Designing a minibinder against a ParB/Sulfiredoxin domain-containing protein

Target sequence: MEDKKLPKIIQEVGFDFSWDERKVWALNFPIEEISLSELVWHFEIPFWSVGEAIYNLSPNQVISDPDTYQLEYNRTMGSDLLYPIDIMENKGRWLILNGLHRLVKAKILGHKKVNVHKIPRTEIPNIIK

Starting binder, 77 residues: MRRFRSEKELREFLAYLFTALMGDPDGEIESEEEFEEFLRELKELARSSPRVSSNVERTKRTDPELREFFEELFRES

The site is formed mainly by target helices and loops. Binder M22, F38, R51 and V52 gather around target W25, while binder E41, R51 and D24 form salt bridges with target R22, D86 and R102, respectively. The backbones of binder A20 and G23 hydrogen-bond to target Y83 and D80. All structures and outcomes here are computed, with no experimental confirmation.

1. Q: What do I29→V in a loop and L45→Y in helix 2 do? A: The modelled interface improves, and this variant becomes the current lead. The larger tyrosine keeps the contact with target A26 and also reaches target R22, which binder position 29 only grazes before and after. Broader packing may help, but neither change is tested alone.

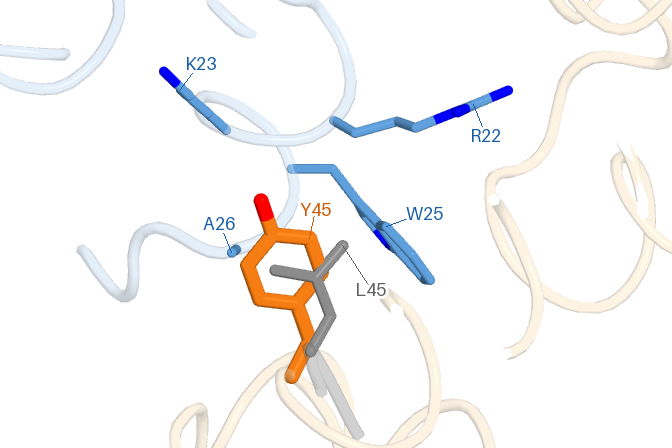
L45→Y near target R22 and A26, with the old side chain gray, the new one orange and target residues blue. Throughout, dashed lines are the polar contacts of just the one model drawn; the discussion ignores those that don't recur across predictions.

2. Q: How do M22→S in helix 1 and N55→F in helix 3 fare? A: The variant is far less likely to bind, by the model. Binder M22 lay against target W25, and N55 against target Y83. No reliable pose emerges to show which replacement is responsible.

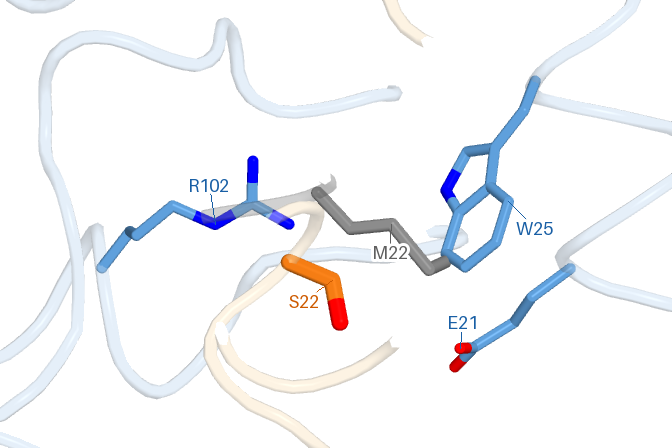
M22→S beside target E21, W25 and R102.

3. Q: What follows from F38→V and E41→R, both in helix 2? A: The pair is expected to reduce affinity. Valine still touches target R22, but binder position 41 trades its salt bridge with that arginine for one with target D20. A positive charge near R22, or the smaller side chain at 38, may be the cost.

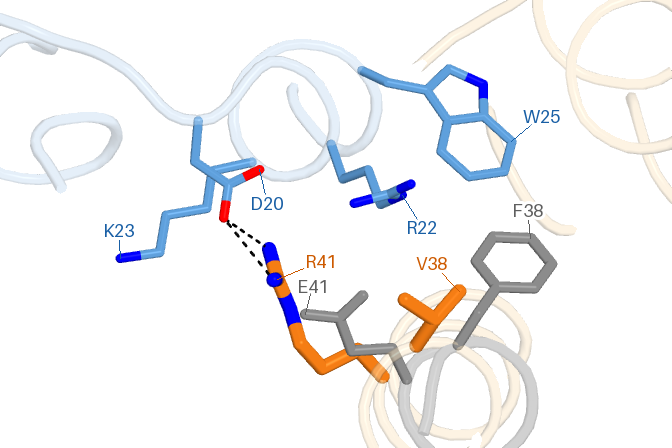
F38→V and E41→R with target D20, R22 and W25.

4. Q: What about Y45→W with N55→Y? A: This variant comes out far behind in the prediction. The old residues rested on target R22, A26 and Y83. Bulkier rings may fit poorly there, though the binder cannot be placed with confidence.

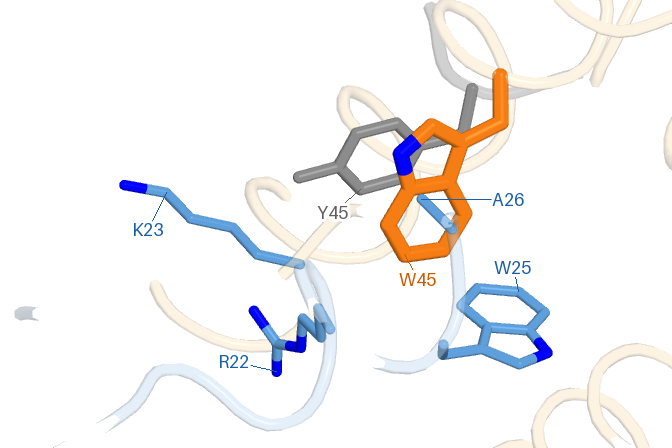
Y45→W laid onto the earlier pose, near target R22 and A26.

5. Q: How does the complex respond to A20→M in helix 1 and P25→E in the following loop? A: The changes are predicted to destabilize it greatly. Binder A20 bonded through its backbone to target Y83, and P25 lay against target R75 and S79. Added bulk or lost proline rigidity could disturb this segment, but the new pose is uncertain.

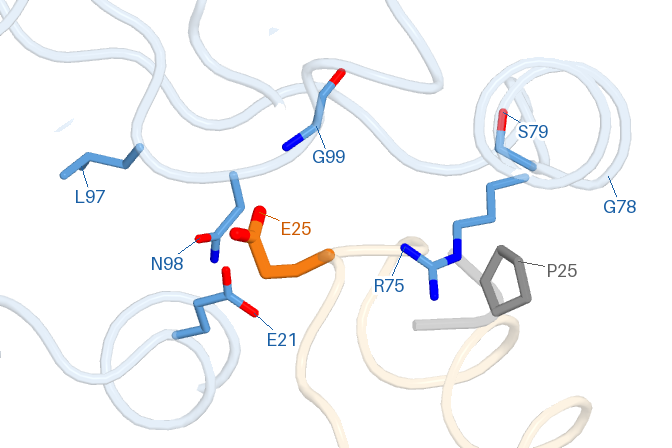
P25→E overlaid on the earlier pose, near target R75 and S79.

6. Q: What if M22→S is paired with Y45→L? A: The variant comes out ahead in the prediction and becomes the current lead. Serine still touches target W25, and its backbone hydrogen-bonds to target R102, which also regains its salt bridge with binder D24. The restored leucine keeps target A26 but gives up target R22. Serine may let the adjoining loop settle, and its acceptance here casts suspicion on N55→F in variant 2.

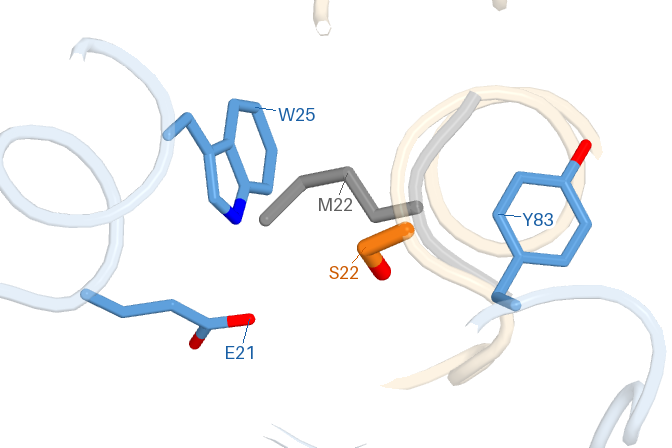
M22→S among target E21, W25 and Y83.

7. Q: What comes of F18→Y and T19→V in helix 1? A: They are expected to enhance affinity, and both enter the current lead. Tyrosine keeps a ring against target W25 and adds a hydrogen bond to target R22, while binder D24 gains contacts with target G99, H101 and R102. Position 19 stays peripheral, so the tyrosine hydroxyl is a plausible, though unisolated, cause.

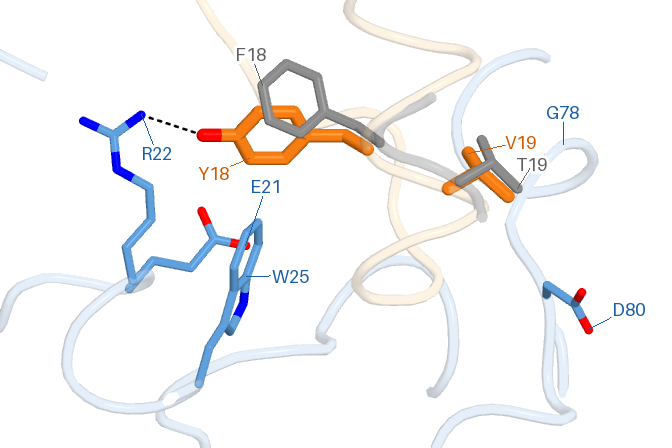
F18→Y and T19→V with target R22, W25, G78 and D80.

8. Q: How do the neighbouring changes S22→F and G23→H fare? A: The modelled interface deteriorates sharply, leaving no dependable pose. Binder S22 and G23 made backbone hydrogen bonds to target R102 and D80. Such a close approach probably leaves little room for two rings.

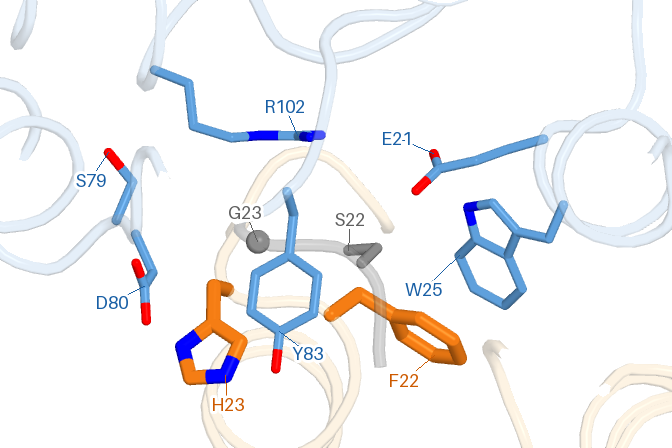
S22→F and G23→H near target W25, D80 and R102.

9. Q: What happens with L21→F in helix 1 and P25→G in the loop? A: Binding becomes much less likely, by the model. Phenylalanine touches target W25 as leucine did, but glycine loses proline's packing and backbone bond with target R75. Binder D24 also loses contacts, suggesting that a more flexible loop sits less securely.

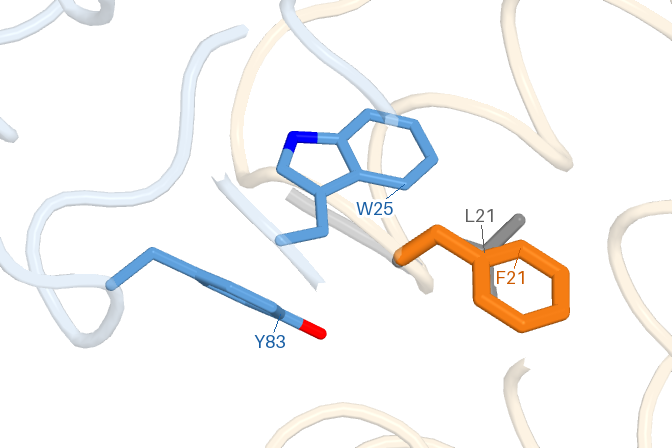
L21→F beside target W25 and Y83.

10. Q: What is the effect of D24→R in the loop with F38→Q in helix 2? A: A large reduction in affinity is expected, and no convincing pose is found. Binder D24 paired with target R102, which an arginine would probably repel. Glutamine also removes the ring that covered target R22 and W25, so either change could contribute.

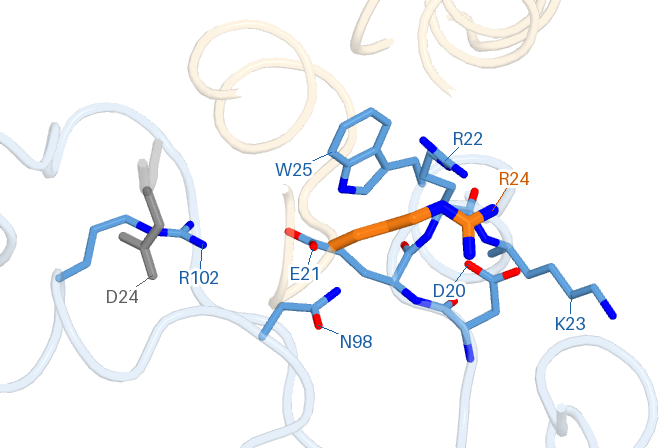
D24→R placed on the earlier pose, with target E21, W25 and R102.

11. Q: Where do Y18→M in helix 1 and R51→Y in helix 3 leave the design? A: It falls behind in the prediction. Both new residues touch target W25, and Y51 reaches target H117, but the hydrogen bond from 18 to target R22 and the salt bridge to target D86 disappear. Packing seems an incomplete substitute for these polar links.

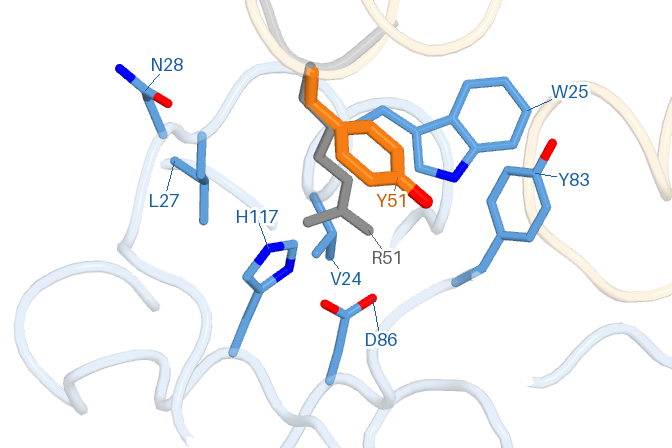
R51→Y near target W25, D86 and H117.

12. Q: What do A20→T and G23→N do? A: They are predicted to destabilize the complex severely. Alanine and glycine offered their backbones to target Y83 and D80. Even modestly larger side chains may obstruct that approach, although there is no trustworthy pose to confirm it.

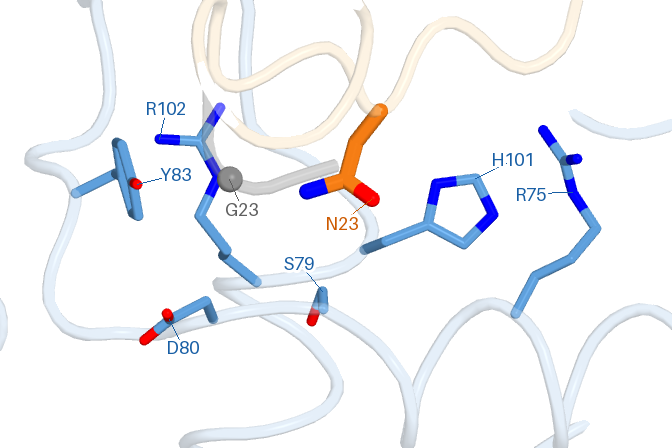
G23→N superimposed on the earlier pose, near target D80 and Y83.

13. Q: How does the loop take G23→L with P25→D? A: The modelled interface deteriorates greatly, and the binder shifts. Leucine meets target W25 instead of bonding to target D80, while aspartate leaves target R75 for a backbone bond to the similarly charged target E21. Binder A20 loses target Y83 too, suggesting that the original loop helps position helix 1.

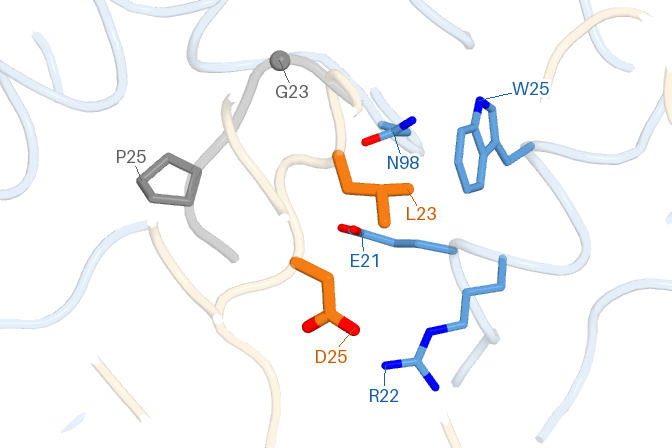
G23→L and P25→D near target E21 and W25, with the old binder laid onto the new pose.

14. Q: What results from V19→I and E41→Q? A: The prediction is essentially unchanged, so the current lead stays. Isoleucine, like valine, only brushes target G78, D80 and Y83. Glutamine replaces the salt bridge to target R22 with a hydrogen bond, which appears sufficient here.

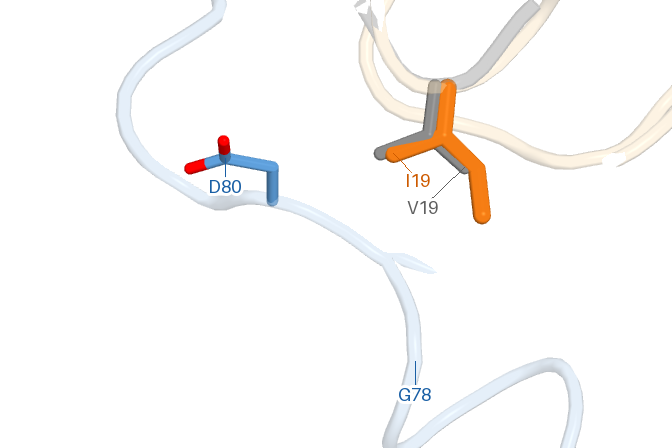
V19→I beside target G78 and D80.

15. Q: How does Y18→F fare alongside V19→E? A: The variant comes out far behind in the prediction. Phenylalanine loses the hydrogen bond to target R22 and most contact with target W25. Glutamate gains a backbone bond to target Y83 but brings negative charge near target D80. Repulsion and the missing hydroxyl may both matter, and binder D24 loses contacts as well.

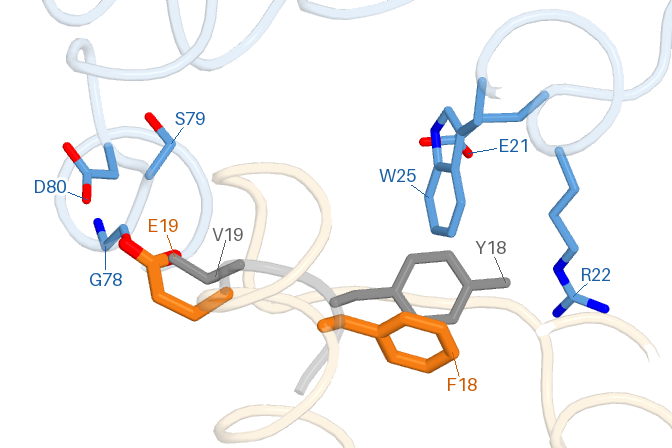
Y18→F and V19→E with target R22, W25 and D80.

16. Q: What if Y18→F accompanies G23→R? A: By the model, this variant is far less likely to bind, and its placement is unresolved. Phenylalanine cannot make tyrosine's hydrogen bond to target R22, and arginine may crowd the backbone contact with target D80.

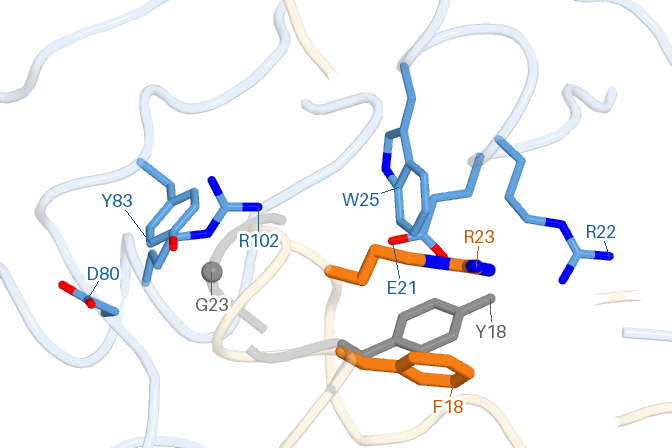
Y18→F and G23→R laid onto the earlier pose, near target R22, W25 and D80.

The best design overall is variant 7, which has a confidently modelled interface and stands far ahead of the start in the prediction. It carries F18→Y, T19→V, M22→S and I29→V, with position 45 back to leucine.

Final binder: MRRFRSEKELREFLAYLYVALSGDPDGEVESEEEFEEFLRELKELARSSPRVSSNVERTKRTDPELREFFEELFRES

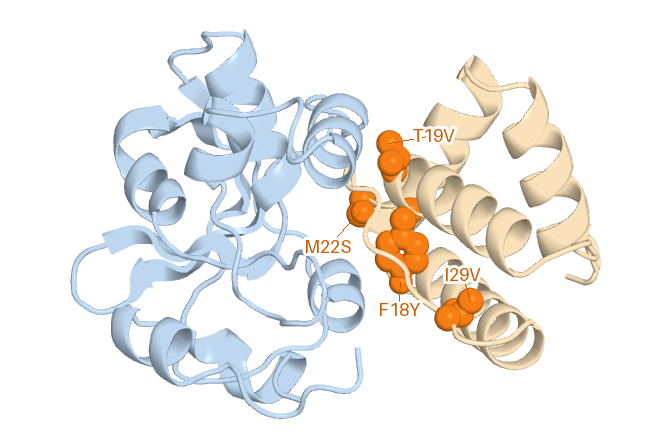
The final complex, with the target pale blue, the binder pale orange and side chains that differ from the start as orange spheres.

The predictions favor a binder that surrounds target W25 with Y18, L21, S22, F38, R51 and V52 while supplying polar partners to nearby charges. Target R22 suits tyrosine at binder 18 and glutamate or glutamine at 41, target R102 suits aspartate at 24, and target D86 suits arginine at 51. Where helix 1 runs into the loop, the preference is for small residues at 20 and 22, glycine at 23 and proline at 25, all making backbone hydrogen bonds.

The predictions argue against replacing binder G23 or P25, reversing the charge at 24 or 41, placing an acid at 19, or putting an aromatic ring at 55. Each of these cautions is inferred from paired changes.